Side-chain replacements in a nanobody against a MerR-type HTH protein

The target is an HTH merR-type domain-containing protein from Curtobacterium, or possibly one domain of it: MLLPEVRVDESVTISAAAALLGITVDTIRYYEKEGIAPAPDRGQDGWRRYDTAALSWLAGTVMLRGTGMSVQEMREYAAAYRAGADDVARLALLEQHHATVLARQAEVQRHLAALERKIEAYRETIAATGRSAS

The starting binder is a nanobody: EVQLVESGGGTVQPGGSLRLSCEVSGTDYILFSIGWDRQAPGKQRELVATINLGGRLEYADSVKGRFAISRDKDKNTVYLEMNNLKPEDTAVYYCDVEYLDLGTFRPRRSWGQGTQVTVSS

The predicted pose of the binder on its target:
């Protein structure tokens, strides 16, 4: 036996939404201005209100940005959702980004290896200088 | 996903008091709401008290003025203080959470194992 399937929906102000998501109010406003997040509903007091659907969308947006998705790519993803594109089209955008992230990861690994070689070269120089001074 | 650990149930005489606790733990979630449901033998599970998104408190009519829900954000623990208990309050009490699962970015709802509250003379 279950409670009513839909709990009463509540919403929060932009300040509370930012705190829940671990981002700034300015970031939320930026995403809305850029069309990455839909314009929020407004309460009777005229303030922006964020329900669980809005928070869930923003949380996904924060994740995608954290993986390096560009603002332009995020606009395209959001626009595809608003245009009613099916799940296949949205998946394709995410798969393309996934491939981009993997390529960036491989590049970072190559740069890390080069950095490690540079660090070792300095260590060898310091050790040789110390041996010479002793 | 979250884990819920309830405690504080027991047997008490009519008019007595109990304090239930629910500790929420786990990784990769954002808590939307937290509260308590109960189920008496032969009855449907019902909402007792909840802290909704944004902090608004909601109570079943049958417990208003007798029960108080609160939350310790530092420990991510919710409490139900139950005063002036009546035989009708006898039930299994379940911690009930709604949260965003950050692994899927979908809302989920979970309940604890329940803690028995018995009010008898």
């Amino acid at each position: 036996m279950l409670l009513p399937e839909v709990r009463v929906d509540e919403s929060v102000t932009i300040s509370a939404a930012a705190a829940l998501l671990g981002i700034t109010v300015d970031t939320i406003r930026y995403y809305e201005k850029e069309g990455i997040a839909p314009a929020p509903d407004r309460g009777q007091d005229g303030w922006r209100r964020y329900d669980t659907a809005a928070l869930s969308w923003l949380a996904g947006t924060v994740m995608l940005r954290g993986t390096g998705m560009s603002v332009q790519e995020m606009r395209e993803y959001a626009a595809a959702y608003r245009a009613g594109a099916d799940d296949v089209a949205r998946l394709a955008l995410l798969e393309q980004h996934h491939a981009t992230v993997l390529a960036r990861q491989a590049e970072v690994q190559r740069h890390l290896a080069a950095l490690e070689r540079k660090i070792e070269a300095y260590r060898e120089t310091i050790a040789a200088t110390g041996r010479s001074a002793s | 996903e979250v884990q819920l650990v309830e405690s504080g149930g027991g047997t008490v005489q009519p008019g007595g008091s109990l304090r239930l606790s629910c500790e929420v733990s786990g990784t990769d979630y954002i808590l939307f709401s937290i509260g308590w449901d109960r189920q008496a033998p032969g009855k449907q599970r019902e909402l007792v008290a909840t802290i909704n998104l944004g902090g608004r408190l909601e109570y079943a009519d049958s417990v208003k003025g007798r029960f108080a829900i609160s939350r310790d954000k530092d420990k991510n623990t919710v409490y139900l203080e139950m005063n002036n208990l009546k035989p009708e309050d006898t039930a299994v009490y379940y911690c009930d959470v709604e949260y965003l699962d950050l692994g899927t970015f979908r809302p989920r709802r979970s309940w604890g194992q329940g803690t028995q509250v018995t009010v008898s003379s």

Numbering runs sequentially along each chain, with no antibody scheme. The site combines a helical surface of the target (L20, T52, L55, S56, A59, G60, M63) with loops carrying L3, R7, E10, V12 and D51. Binder I30, F32, L100 and F105 cover the helices, while binder D96 and R56 form salt bridges with target R7 and E10, respectively. All structures and outcomes here are computed, and none has been measured at the bench.

The first mutant is G54E/F105Y. G54 in CDR2 only grazes target V12, and F105 in CDR3 lies against target A59, G60 and M63. It is predicted to bind more weakly than the start, which remains the running best. E54 meets V12 and forms a salt bridge with target R49, while Y105 keeps the old ring's neighbours, so the contacts don't explain the loss.

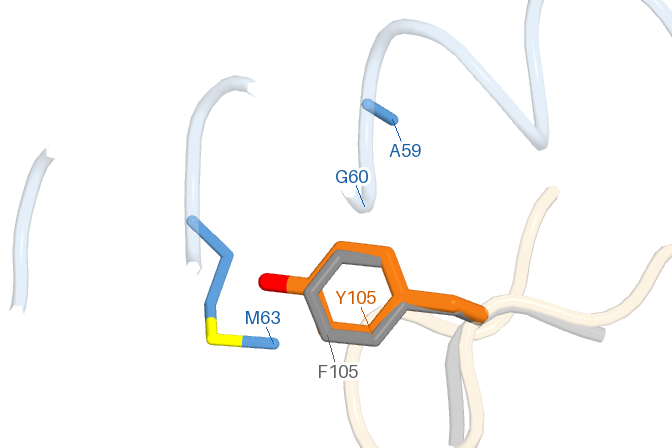
F105Y beside target A59, G60 and M63, with the old side chain gray, the new one orange and target residues blue. Only one of the repeated predictions is pictured each time, with dashes for its possible hydrogen bonds; a bond that most other predictions lack is treated as absent in the text.

G54I/L100Q replaces the same glycine near target V12 and the CDR3 leucine resting on target S56. This mutant underperforms heavily in silico and has no reliable pose. A branched side chain may crowd the glycine's space, or glutamine may be a poor substitute for leucine's nonpolar surface.

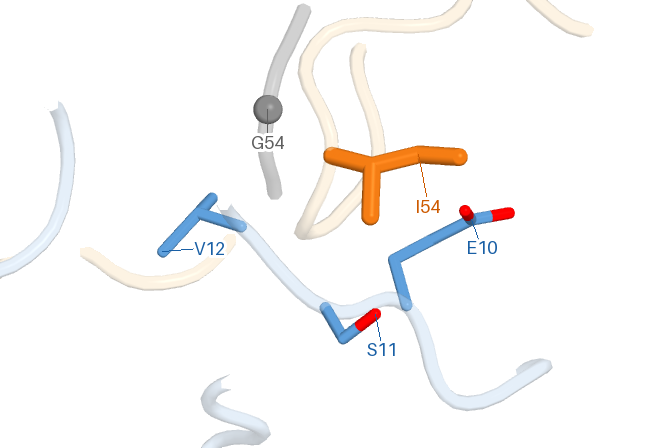
G54I laid onto the earlier design's pose, near target E10, S11 and V12.

E58K/F105Y reverses a CDR2 charge that has no steady target partner and again alters the ring over target A59, G60 and M63. Predicted binding is essentially unchanged. K58 finds no partner either and Y105 keeps the same contacts, suggesting that the added hydroxyl offers little.

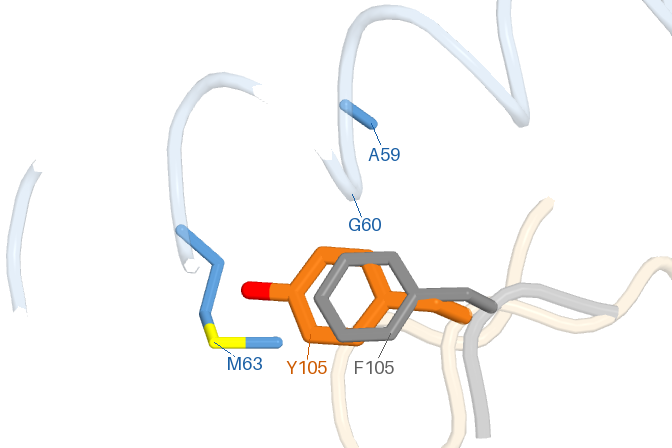
F105Y with target A59, G60 and M63.

In I30W/F105L, the CDR1 isoleucine touching target L20 grows, and the ring over target A59, G60 and M63 becomes aliphatic. The mutant is predicted to bind far more weakly. It cannot be placed with confidence, so crowding by tryptophan and loss of the flat ring are only possible explanations.

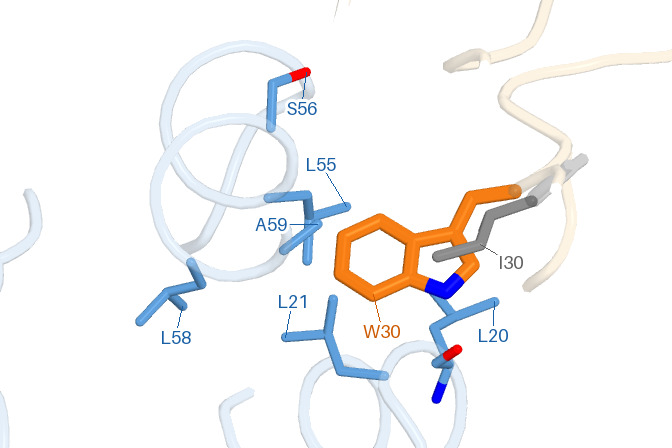
I30W laid onto the earlier design's pose, among target L20, L21, L55, S56, L58 and A59.

I30F/R109E puts a ring at the contact with target L20 and reverses a CDR3 charge lying close to the like-charged target R7. In silico it underperforms by a wide margin, with no dependable pose. Relieving repulsion looks helpful on paper, which casts some suspicion on position 30, but neither replacement is tested alone.

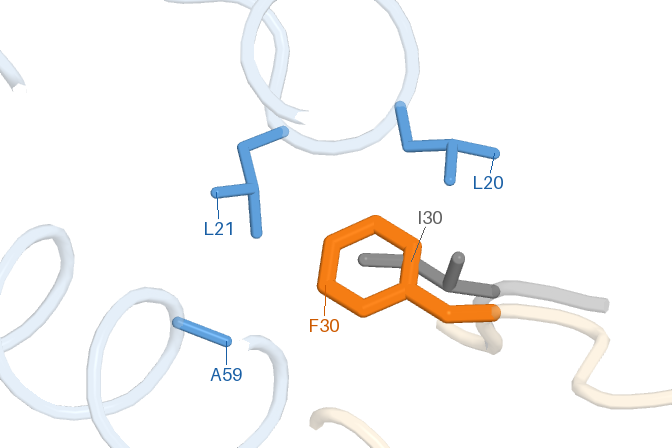
I30F laid onto the earlier design's pose, near target L20, L21 and A59.

G54E/L100I changes the glycine skimming target V12 and the leucine on target S56. It performs about level with the running best in silico. The pose shifts: E54 contacts target V12 and A16, hydrogen bonds to T13 and pairs with R49, while I100 touches target L55 and S56. Binder F32 gains target E10, S11 and V12, but binder L53 loses target E10 and L55, so gains and losses may cancel.

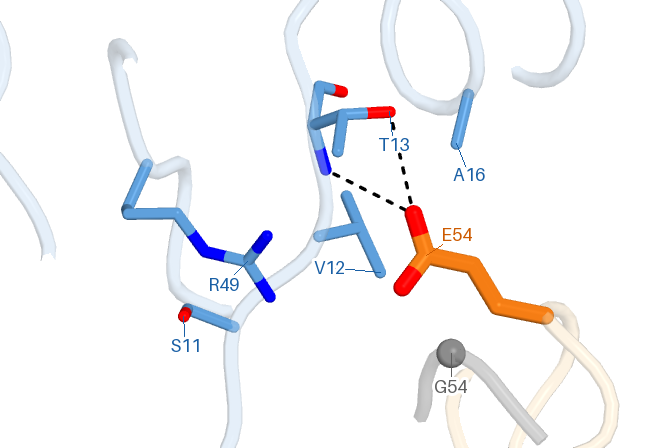
G54E with target S11, V12, T13, A16 and R49.

I30L/L100I swaps isomers at the contacts with target L20 and S56. This mutant is predicted to bind far more weakly, and no clear pose emerges. Since L100I was tolerated alongside G54E, I30L is the likelier cause. Isoleucine's branched shape may help organize CDR1, which would also fit the tryptophan and phenylalanine results.

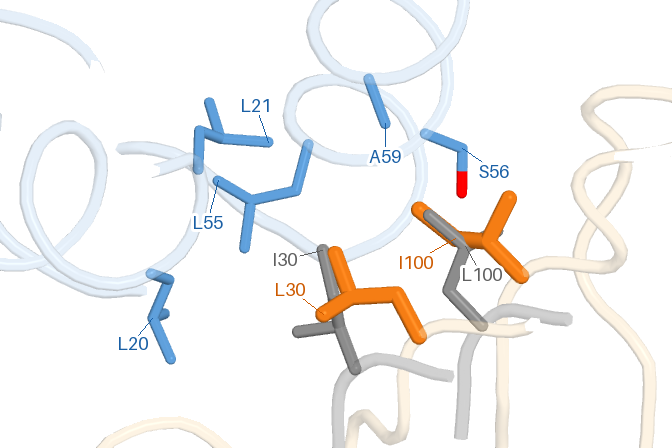
L100I and I30L with target L20, L21, L55, S56 and A59.

F32T/N52L replaces the CDR1 ring lying on target T52 and L55 and the CDR2 asparagine against target E10. The pair underperforms in silico. Binder T32 hardly reaches target T52, binder L52 still meets E10, and binder F105 gains a backbone hydrogen bond to target S56. Lost aromatic packing could be the cost, as could a greasy side chain beside a carboxylate.

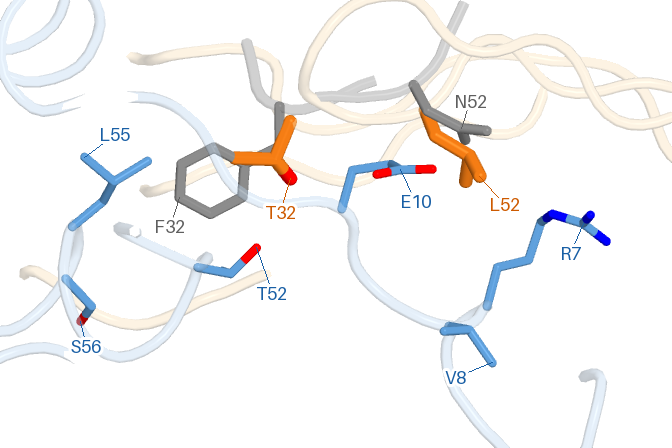
N52L and F32T with target R7, V8, E10, T52, L55 and S56.

In I34E/R56Y, the CDR1 isoleucine being replaced only brushes target R7, and the CDR2 arginine forms the salt bridge with target E10. The prediction is that it binds far more weakly, with no trustworthy pose. Tyrosine cannot supply that ion pair, and an added acid may suit the target's acidic loop poorly.

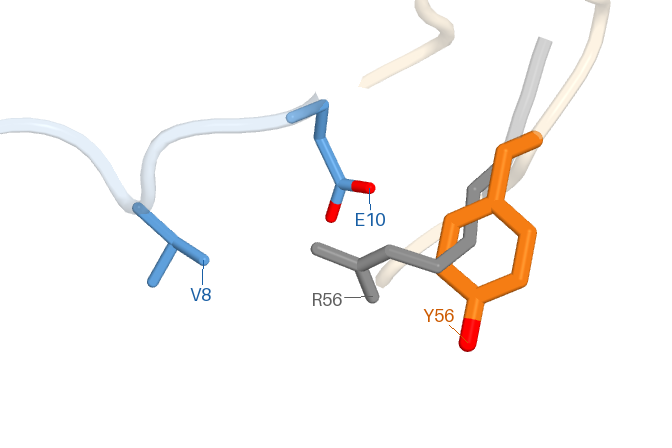
R56Y laid onto the earlier design's pose, near target V8 and E10.

I34T/D96L alters two neighbours of target R7, the marginal isoleucine and the CDR3 aspartate that pairs with it. Predicted binding stays about the same. Neither new side chain holds a steady contact, but binder W111 now meets target L3. That may compensate, or the salt bridge may be worth little.

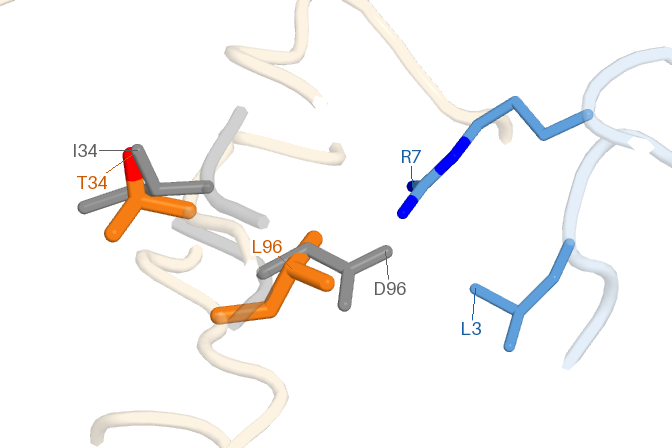
D96L and I34T with target L3 and R7.

I34R/L100T changes the isoleucine at the edge of target R7 and the leucine against target S56. It is predicted to bind more tightly and becomes the running best, so both replacements carry forward. R34 still only brushes R7, whereas T100 keeps the S56 contact and adds a hydrogen bond. Binder F32, E98 and L102 gain target L20, T52 and A59, respectively, while binder F105 leaves A59. A small hydroxyl side chain plausibly suits the serine, although R34 may contribute indirectly.

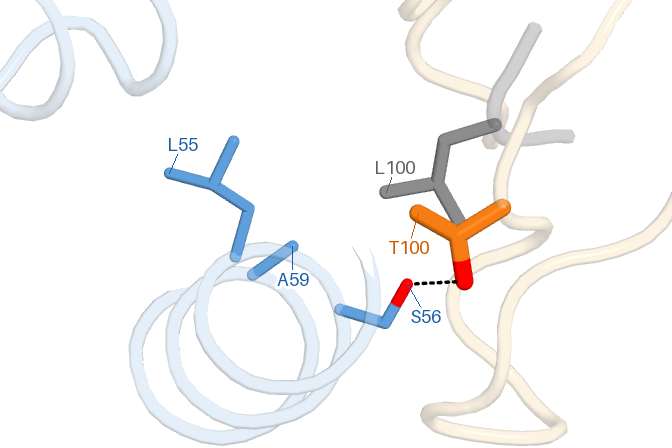
L100T with target L55, S56 and A59.

On that background, E98Y/T100Y replaces CDR3 residues that touch and hydrogen bond to target T52 and S56, respectively. It underperforms the running best in silico. Y98 contacts target V6, V8 and T52, and Y100 contacts target S56 and A59, but both hydrogen bonds vanish, as does a backbone bond between binder D96 and target R7. The bulky rings seem to trade away a close polar fit.

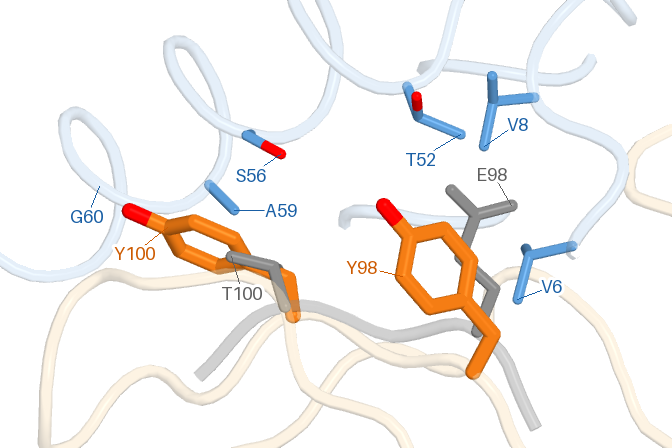
T100Y and E98Y with target V6, V8, T52, S56, A59 and G60.

E98Q/Y99G neutralizes the glutamate bonded to target T52 and removes a neighbouring CDR3 ring with no steady target contact. This mutant outperforms the running best in silico and takes its place, with both replacements kept. Q98 nestles against target V6, R7 and T52 and hydrogen bonds to the R7 backbone, while G99 just grazes target S56. Binder S33 gains a hydrogen bond to target D9, and framework D37 and R45 pick up target L3. Binder I30 and F32 let go of target L20, and binder N52 of target E10. An amide can donate a hydrogen bond where a carboxylate cannot, and glycine may let the loop settle, but their shares cannot be separated.

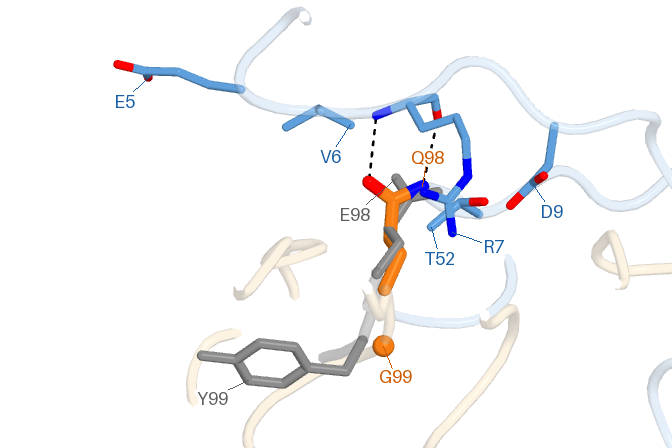
E98Q and Y99G with target E5, V6, R7, D9 and T52.

L57T/Q98E changes a CDR2 leucine with no lasting target contact and restores the acid where glutamine meets target V6, R7 and T52. It is predicted to bind far more weakly and yields no reliable pose. Losing the amide's backbone bond is a plausible cause. Earlier designs tolerated E98, however, so the new G99 context or L57T probably matters too.

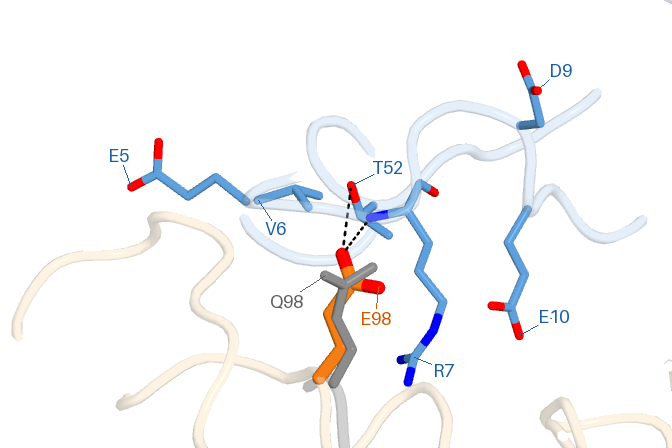
Q98E with target E5, V6, R7, D9, E10 and T52.

F32I/F105Y alters two rings: F32, now on target T52, L55 and S56, and F105, now on target W57, G60 and L64. In silico, the mutant underperforms. I32 touches target L20, T52 and L55, Y105 sits over target A59, G60 and M63, and binder S33 and L53 both lose target D9. Despite some new contacts, either replacement may pull the binder out of its preferred seating.

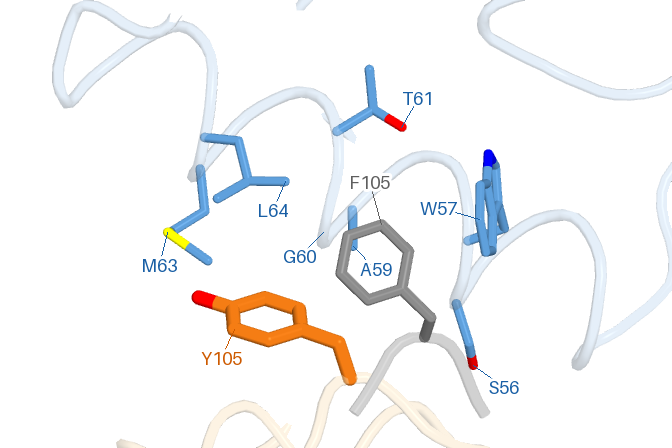
F105Y with target S56, W57, A59, G60, T61, M63 and L64.

T100I/F105Y removes the hydroxyl beside target S56 and adds one to the ring on target W57, G60 and L64. This combination is predicted to bind far more weakly. I100 spreads over target L55, S56 and A59, and Y105 again takes target A59, G60 and M63. Binder F32 loses S56, and binder S33 and L53 lose target D9. The same ring displacement in two mutants points toward tyrosine, with extra bulk at 100 possibly adding to the cost.

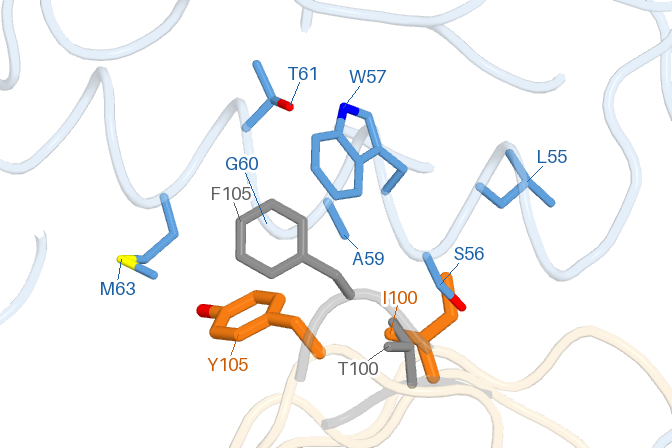
F105Y and T100I with target L55, S56, W57, A59, G60, T61 and M63.

F32I/G54E replaces the ring on target T52, L55 and S56 and the glycine near target V12. It underperforms severely in silico. The pose shifts, with I32 on target E10, V12, T52 and L55, and E54 again bonding to target T13 and R49. Binder R56 now approaches the like-charged R49, and contacts with target D9 and D51 are lost. The glutamate's new bonds may come at the expense of the wider fit, though F32I could share the blame.

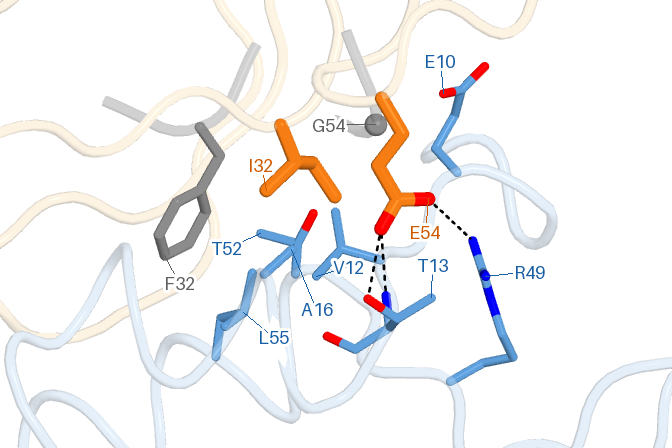
F32I and G54E with target E10, V12, T13, A16, R49, T52 and L55.

The overall best is I34R/E98Q/Y99G/L100T, predicted to bind far more tightly than the start, with moderate confidence in its modelled interface. Its sequence is: EVQLVESGGGTVQPGGSLRLSCEVSGTDYILFSRGWDRQAPGKQRELVATINLGGRLEYADSVKGRFAISRDKDKNTVYLEMNNLKPEDTAVYYCDVQGTDLGTFRPRRSWGQGTQVTVSS

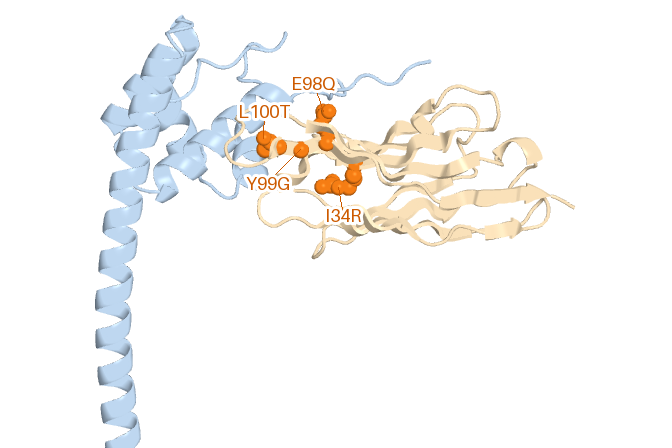
The whole final complex, with the target pale blue, the binder pale orange and side chains that differ from the start as orange spheres.

On the target's helices, the predictions favor phenylalanine at binder 32, over target T52, L55 and S56, and at binder 105, over target W57, G60 and L64. Binder L53 and L102 add nonpolar packing. In CDR3 they favor modestly sized polar side chains: glutamine at 98 to reach the target R7 backbone, and threonine at 100 against target S56. These arrived with G99 and R34, respectively, so each pair is best kept together. Along the target's N-terminal loop, the favored design has binder S33 hydrogen bonding to R7 and D9, binder R56 pairing with E10, and framework residues covering L3. The salt bridge from binder D96 to target R7 looks more negotiable.

The predictions disfavor tyrosines at binder 98 and 100 together, and every mutant that drops the ring at 32. No mutant with tyrosine at 105 or a side chain at 54 comes out ahead, even when it adds contacts. Binder I30 also deserves caution, since every mutant replacing it fares far worse in silico, although it no longer rests on target L20 in the best design.